The target was dephospho-CoA kinase from Spirochaetota, with this sequence: MSVVLGIMGHFCSGKSYAASFFRGKGFLEIDLDHIGKEALIEKKKEITACFGEKILDENEISPKKLGAVVFEDETEIKKLNQIVHPWMVEKTKELIHQNKERNILLHAAILIQIGLKPLCNYTLYIDAPLKTIVERGIVRNQFSREKIKTILKMQKKNNAYSKHADFIIKNNQSLNDFEKKLNHFYNKITEESNDDARRQQSIQ

The starting design was a 78-residue minibinder: MSESEQEEFADLLLEFLESFRDSESGSPSARRRAFRAMSALWRFLAEHVPDDIVSEFFFLFSFFIYSRQAARDARRRR

This is the structural model for those sequences.
């Protein structure tokens, strides 16, 4: 029975490495950012009718110009979502259905996956230590020491991102350690997929 | 980006991440704070980074809002 796996995590968590690991196991990746780009193409007429030609560059929607309209006013982003949301959900369902014999990886930002969780058999959160994320930021001059301190406090107080996932893998040591954890998780969901085939028939 | 612009980016990103975590409570004021933080970060990116990079952030932010609306709809169905 095929598995739909959702992967979540912050920008620097190692989420992309995890996605590459599952692609190497034969998972077909559905990239929701790409589906969003397709939605702007497919819904160009409706979006333009709603927001005007000012959002176009060379007769194509400019995400920069569209963002200048919709990210300044919450009611405007709601209008955009009403146009693109149904298409993106149906396209994702269509791709899953067309590939039912394959294991599928939904690769999206953590917030997006919360809205698509019902499509997943499993959701996995990649948790990297905030220290690691901050150290990368310091190397690139993105974070000050005071921001590191604030980030560490927020990590301790609020673990809300991990509460929405079925499983958590900590990427807090070597890359070899992370790969071993991913492989163990893969083996576990493969065993449960045999059991879940029985449960999936009773749940559907 | 200059050093002062890198610091501003880090401040905006931190406020966005912090407000986003707080907005998972679902309160209207927490959601408004998260939206304002997203708007401020978007304005900075639109002004200071190349257009192709800005496009990647557009989809990230669009999926952020989409994801939160879908989660609210799922809770209402229960």
């Amino acid at each position: 029975m095929s598995v739909v796996l959702g992967i979540m995590g912050h920008f620097c968590s190692g989420k992309s490495y995890a996605a590459s690991f599952f692609r190497g196991k034969g998972f077909l990746e559905i990239d929701l950012d790409h589906i969003g780009k397709e939605a702007l193409i497919e819904k160009k007429k409706e979006i333009t009718a709603c927001f005007g030609e000012k959002i176009l560059d060379e007769n194509e929607i400019s995400p920069k110009k569209l963002g200048a309209v919709v990210f300044e006013d919450e009611t405007e982003i709601k209008k955009l979502n009403q146009i693109v949301h149904p298409w993106m959900v149906e396209k994702t369902k269509e791709l899953i259905h067309q590939n039912k014999e394959r294991n599928i990886l939904l690769h999206a930002a953590i917030l997006i996956q919360i809205g698509l969780k019902p499509l997943c058999n499993y959701t996995l959160y990649i948790d990297a230590p905030l220290k690691t994320i901050v150290e990368r930021g310091i190397v690139r001059n993105q974070f000050s020491r005071e921001k590191i301190k604030t980030i560490l406090k927020m990590q301790k107080k609020n673990n809300a991102y991990s509460k929405h996932a079925d499983f958590i893998i900590k990427n807090n040591q070597s890359l070899n350690d992370f790969e071993k954890k991913l492989n163990h998780f893969y083996n576990k969901i493969t065993e449960e997929s045999n059991d879940d085939a029985r449960r999936q028939q009773s749940i559907q | 980006m200059s050093e002062s612009e890198q610091e501003e980016f880090a401040d905006l990103l931190l406020e966005f991440l912090e407000s986003f975590r707080d907005s998972e409570s679902g309160s209207p004021s927490a959601r408004r704070r998260a939206f304002r933080a997203m708007s401020a970060l978007w304005r900075f990116l639109a002004e200071h980074v190349p257009d192709d990079i800005v496009s990647e952030f557009f989809f990230l932010f669009s999926f952020f809002i989409y994801s939160r609306q879908a989660a609210r709809d799922a809770r209402r169905r229960r």

Every structure and change in binding I describe was predicted, not measured.

Introducing L13Y+S62T into the starting design raised predicted binding. In the binder's third helix, S62 had only grazed target F71 and N81. Threonine, with its extra methyl group, packed against F71 and made a backbone hydrogen bond to N81. Position 13, in the first helix, had no steady contact before or after, so the visible gain was at 62, though the substitutions were not tested separately. This variant became the parent sequence.

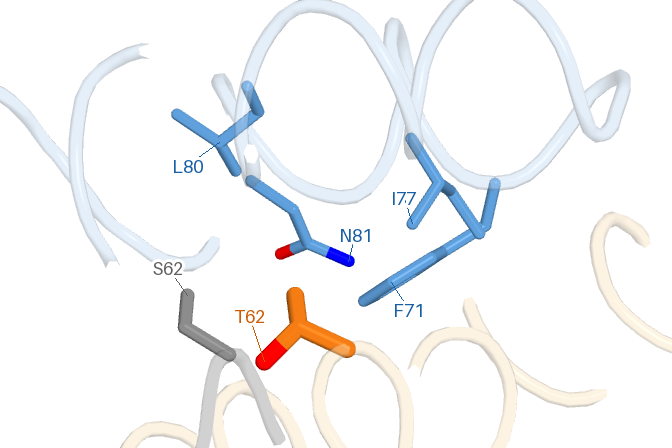
S62T beside target F71, I77, L80 and N81, with the old side chain gray, the new one orange and target residues blue. Each close-up shows one of several predicted models, with close polar atoms joined by dashes; the text follows the consensus of the predictions, so the two can differ.

The predicted outcome for L17Y+F35G+I65A, against the parent sequence, was a loss. Binder F35, in the second helix, had lain across target E72, D73 and E74, and binder I65 against target I77, while L17 had no steady partner. The variant could not be placed confidently, but removing two large packing side chains was a plausible cause.

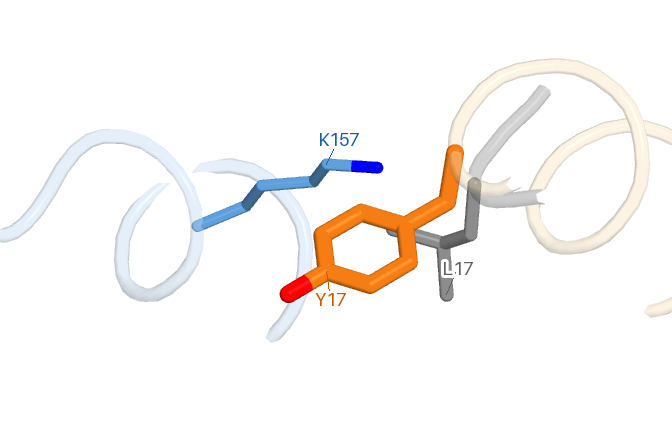
L17Y near target K157, with the variant laid onto the earlier design's pose.

Here was my read on M1F+L17I+F63L: probably a large loss in predicted affinity. Of these binder residues, only F63 had held steady contacts, with target H85 and M88. No reliable arrangement of the complex emerged, and the old contacts alone did not explain so large a drop.

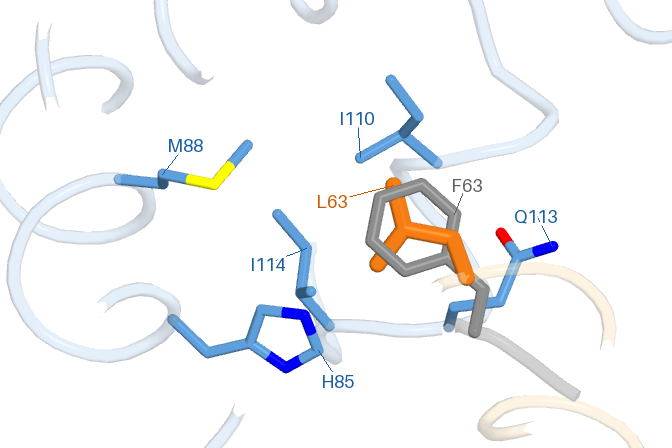
F63L among target H85, M88, I110, Q113 and I114.

The A46Y+F57I variant was predicted to bind more weakly than the parent sequence. Binder A46 had sat against target K64 and made a backbone hydrogen bond to it, whereas F57 had no lasting contact. Tyrosine may have been too bulky for that close approach, but the variant's position on the target was uncertain.

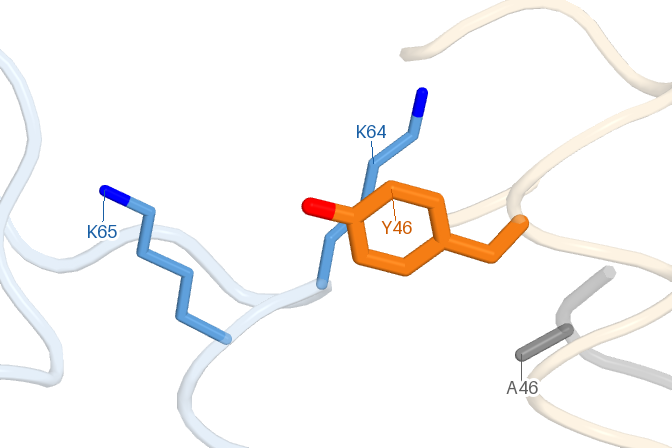
A46Y beside target K64 and K65.

In summary, E18S+L60Y was a predicted improvement. Binder position 60 traded leucine's contact with target I110 for tyrosine packing against target H10 and F11, ring-bearing neighbors that plausibly suited an aromatic side chain. Binder S18 just brushed target M154, where glutamate had made no steady contact. Elsewhere, binder M1 and Q6 picked up target I138 and V139. Both substitutions were carried forward.

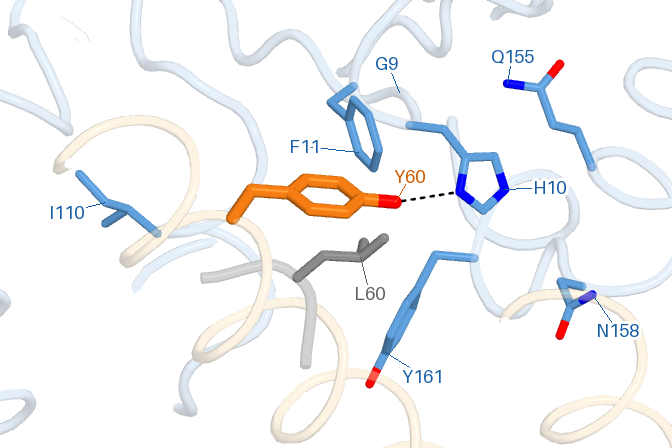
L60Y with target residues including H10, F11 and I110.

With M1Y+F59I, predicted affinity decreased. Binder F59 had covered target G36 and L40; isoleucine met D33, G36 and K37 but lost L40, perhaps a poor exchange of a hydrophobic partner for charged ones. The binder's first residue shifted from target I138 to V139, and its Y13 lost contacts it had by then formed with target F11 and Q155.

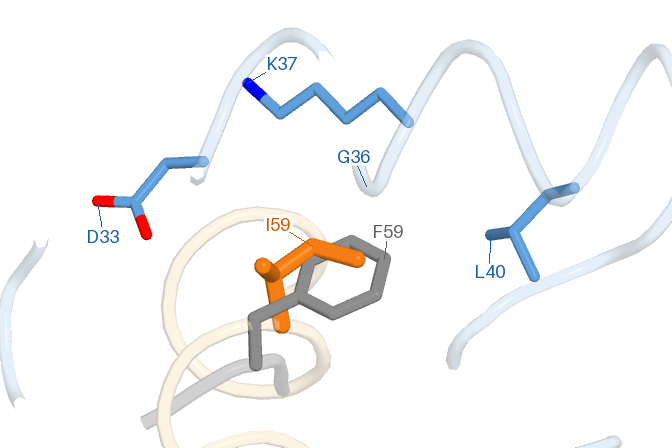
F59I against target D33, G36, K37 and L40.

Introducing D51Y+F58D sharply lowered predicted binding. Binder D51 had formed a salt bridge with target K64, and binder F58 had nestled among target P63, L66, G67, F71 and L80. There was no trustworthy placement to inspect, but the variant removed the salt bridge's acid and put a charge where a largely hydrophobic pocket had held a ring. Either could have been costly.

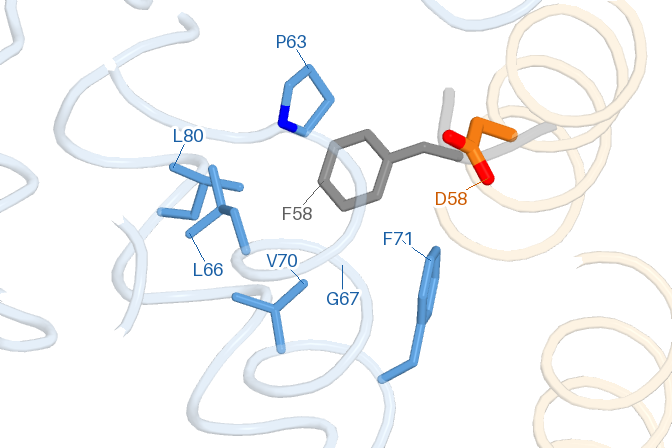
F58D among target P63, L66, G67, V70, F71 and L80.

The computed outcome for R31Y+M38V+W42F, relative to the parent sequence, was a gain. All three lay in the second helix. Y31 replaced a salt bridge to target E74 with packing, and V38 kept methionine's contact with target F71. F42 retained target G67 and F71 while giving up tryptophan's contacts with P63 and K64. Binder F35 and S39 also engaged target F71, so the smaller side chains may have let the helix settle around that ring. All three substitutions were kept.

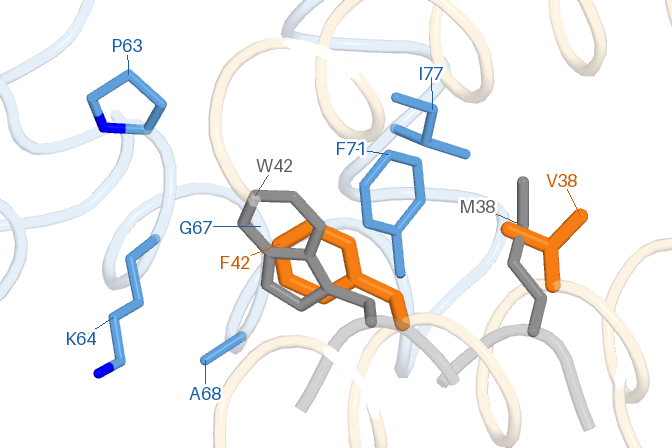
W42F and M38V near target P63, K64, G67 and F71.

My read on S39A+A70R was probably no real difference in predicted affinity. Binder S39 had hydrogen-bonded to target E72 and the backbone of F71, while alanine only grazed F71. Arginine at the previously unengaged position 70 just reached target I114 and G115. The serine's bonds may have been worth little, or been offset by new contacts along the first helix. The parent sequence stayed unchanged.

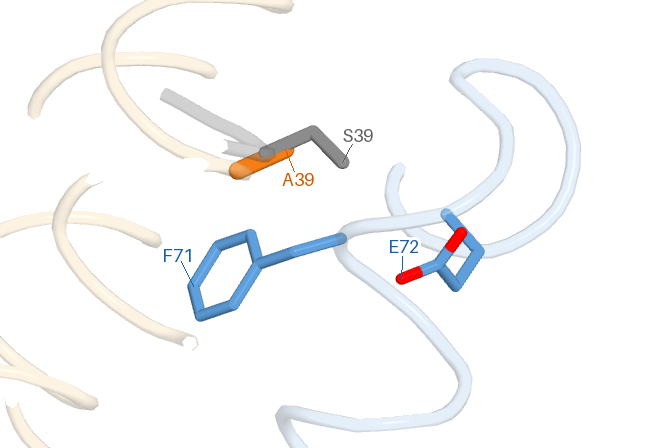
S39A beside target F71 and E72.

The Q6E+R21A+F63Q variant was expected to bind more strongly than the parent sequence. Binder Q6 had hydrogen-bonded to the target backbone from N141 to F143; glutamate bonded to the backbone of R140 and N141 and packed against V139 and N141. Binder A21 rested on target N158 and Y161, where arginine had only skimmed K157 and N158, suggesting that a small residue fitted better. Binder Q63 kept target I114 but gave up M88 and I110. The three went forward together, their individual contributions unresolved.

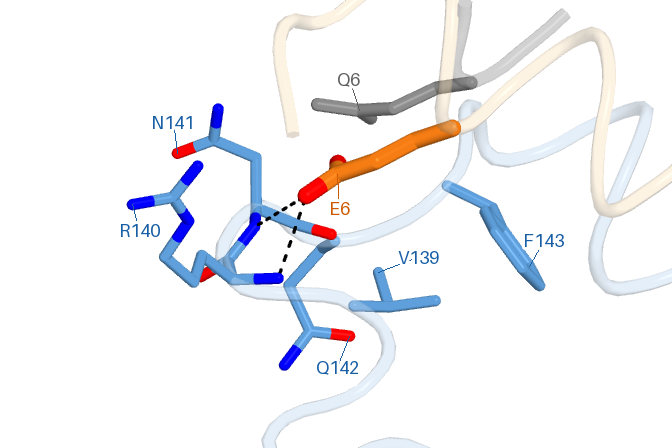
Q6E along target V139, R140, N141, Q142 and F143.

The verdict on R43K+E56I+F61H was a large predicted setback. Lysine preserved position 43's salt bridge with target E72, which made the other two substitutions the likelier causes. Isoleucine at 56 abolished a salt bridge to target R136 and scarcely reached target F11 and D33. Histidine at 61, smaller and more polar than phenylalanine, lost the packing against target F71.

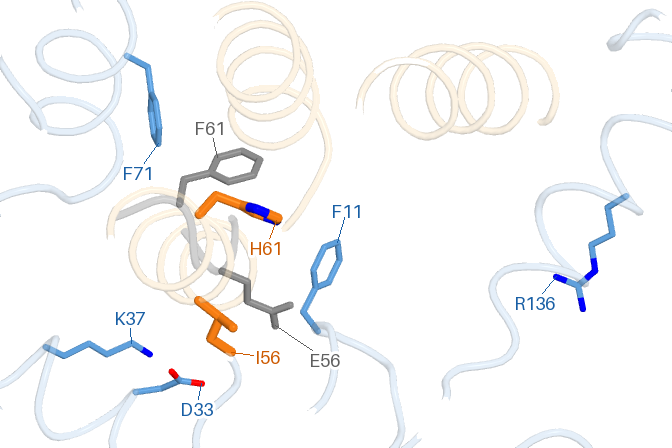
E56I and F61H with target F11, D33, K37, F71 and R136.

With S55D+F64Y, modelled affinity fell steeply. Binder position 55 still touched target P63, and Y64 made fuller contact with target I110, so local packing did not explain the fall. Aspartate may have paid a price for shedding water at the interface. Farther away, binder E6 lost target V139 and its hydrogen bonds to the backbone of R140 and N141.

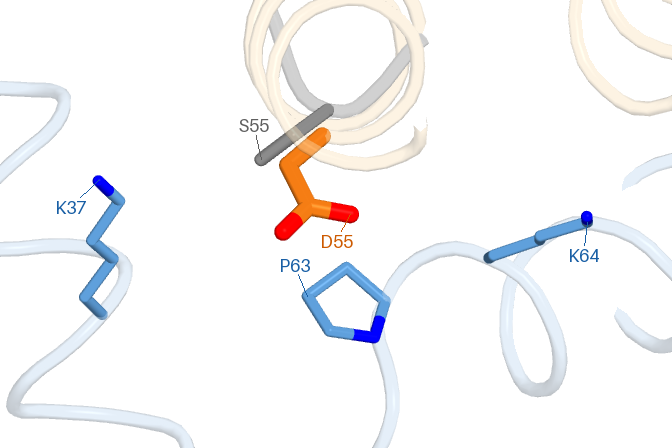
S55D near target K37, P63 and K64.

Introducing E7I+F20H+F35Y lowered predicted binding. Binder Y35 added hydrogen bonds to the target backbone from V70 to E74, and binder H20 bonded to target Y161 while leaving I110. Isoleucine at 7, however, removed a salt bridge to target K147, and binder E6 and L14 lost contacts nearby. The extra hydrogen bonds did not make a better design, possibly because the first helix had loosened.

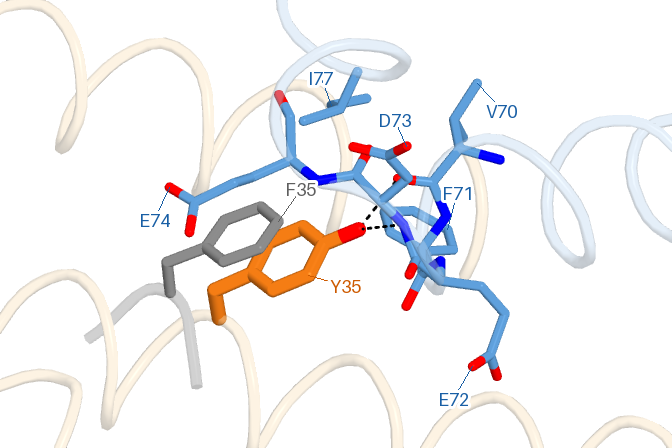
F35Y alongside target V70 through E74 and I77.

The predicted outcome for E6L+F35L+V38S, compared with the parent sequence, was a heavy loss. Leucine at 6, whose side chain cannot hydrogen-bond, gave up the target backbone at R140 and N141 and touched I138 instead. Binder L35 lost target E72, and the small, polar S38 no longer held target F71. Two separate parts of the interface appeared to suffer at once.

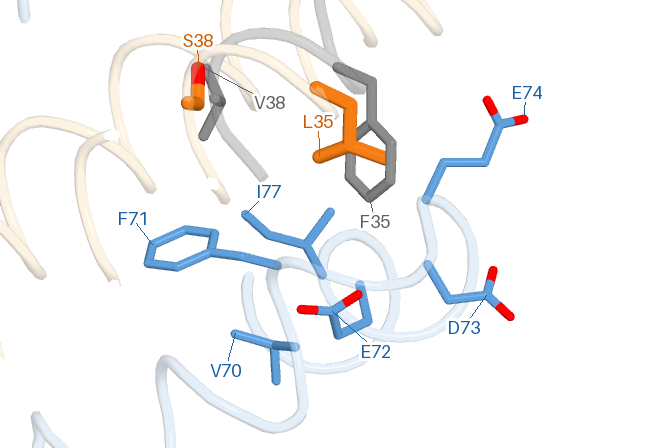
F35L and V38S facing target V70 through E74 and I77.

For L17F+Y66H+S67L, my read was probably no real change in predicted binding. Binder position 17 moved from target M154 to H10, L130 and N158, and binder L67 added target I110 while keeping Q113. Histidine at 66 still packed against target H85 and reached I114, but lost N81 and tyrosine's hydrogen bond to H85. Gains and losses may have cancelled, and the variant was not kept.

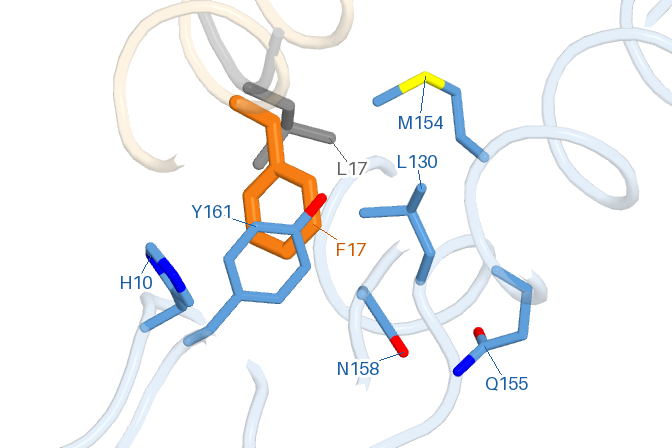
L17F among target H10, L130, M154 and N158.

The E6Q+Y31K+Y66Q variant showed weaker computed binding than the parent sequence. Restoring glutamine at 6 kept the backbone bond to target R140 but lost N141. Lysine at 31 made no steady contact, despite its complementary charge, where tyrosine had packed against and hydrogen-bonded to target E74. Binder Q66 moved its hydrogen bond from target H85 to N81. Any of these could have contributed.

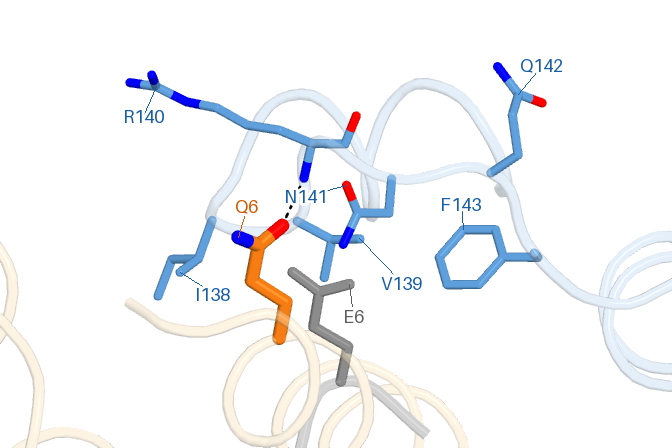
E6Q beside target I138 through F143.

In short, D11E+F64Y was a predicted setback. Binder E11 retained the salt bridge to target K147. Binder Y64 again packed against target I110, but binder Y60 lost that same partner, hinting at competition. Both variants containing F64Y fared worse, which cast suspicion on it without isolating it.

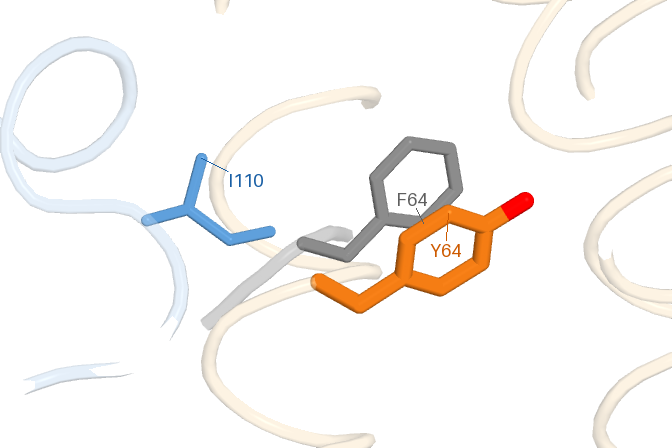
F64Y next to target I110.

The best design, far ahead of the start in predicted binding, therefore carried Q6E+L13Y+E18S+R21A+R31Y+M38V+W42F+L60Y+S62T+F63Q: MSESEEEEFADLYLEFLSSFADSESGSPSAYRRAFRAVSALFRFLAEHVPDDIVSEFFFYFTQFIYSRQAARDARRRR

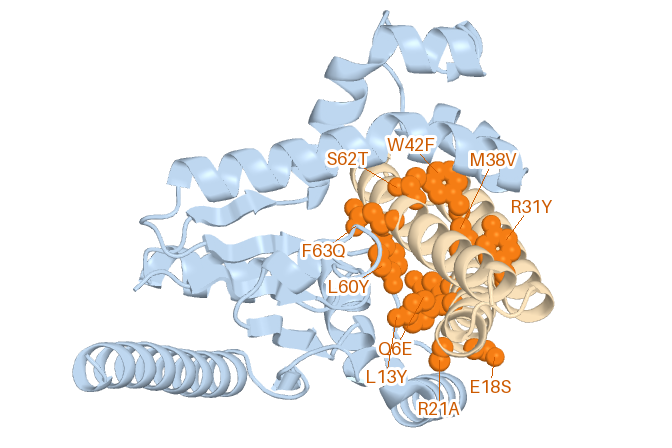
The final complex, with the target pale blue, the binder pale orange and side chains that differ from the start as orange spheres.

So what did this target want? The predictions favored a hydrophobic collar around target F71, built from binder F35, V38, F42, F58 and F61, with T62 alongside. They favored aromatic side chains at binder 59 against target L40, at 60 near target H10, and at 31 against target E74. On the first helix, they favored a small residue at 21 and glutamate at 6, bonded to the target's loop backbone. The best design also kept acids at binder 7, 51 and 56, paired with target K147, K64 and R136 respectively.

Because substitutions always came in groups, each preference was an inference. With that caution, the predictions argued against removing those acids, putting polar or very small residues into the collar, crowding binder position 46, or placing aspartate at 55 or tyrosine at 64. They favored preserving the packing and salt bridges over adding new contacts at their expense.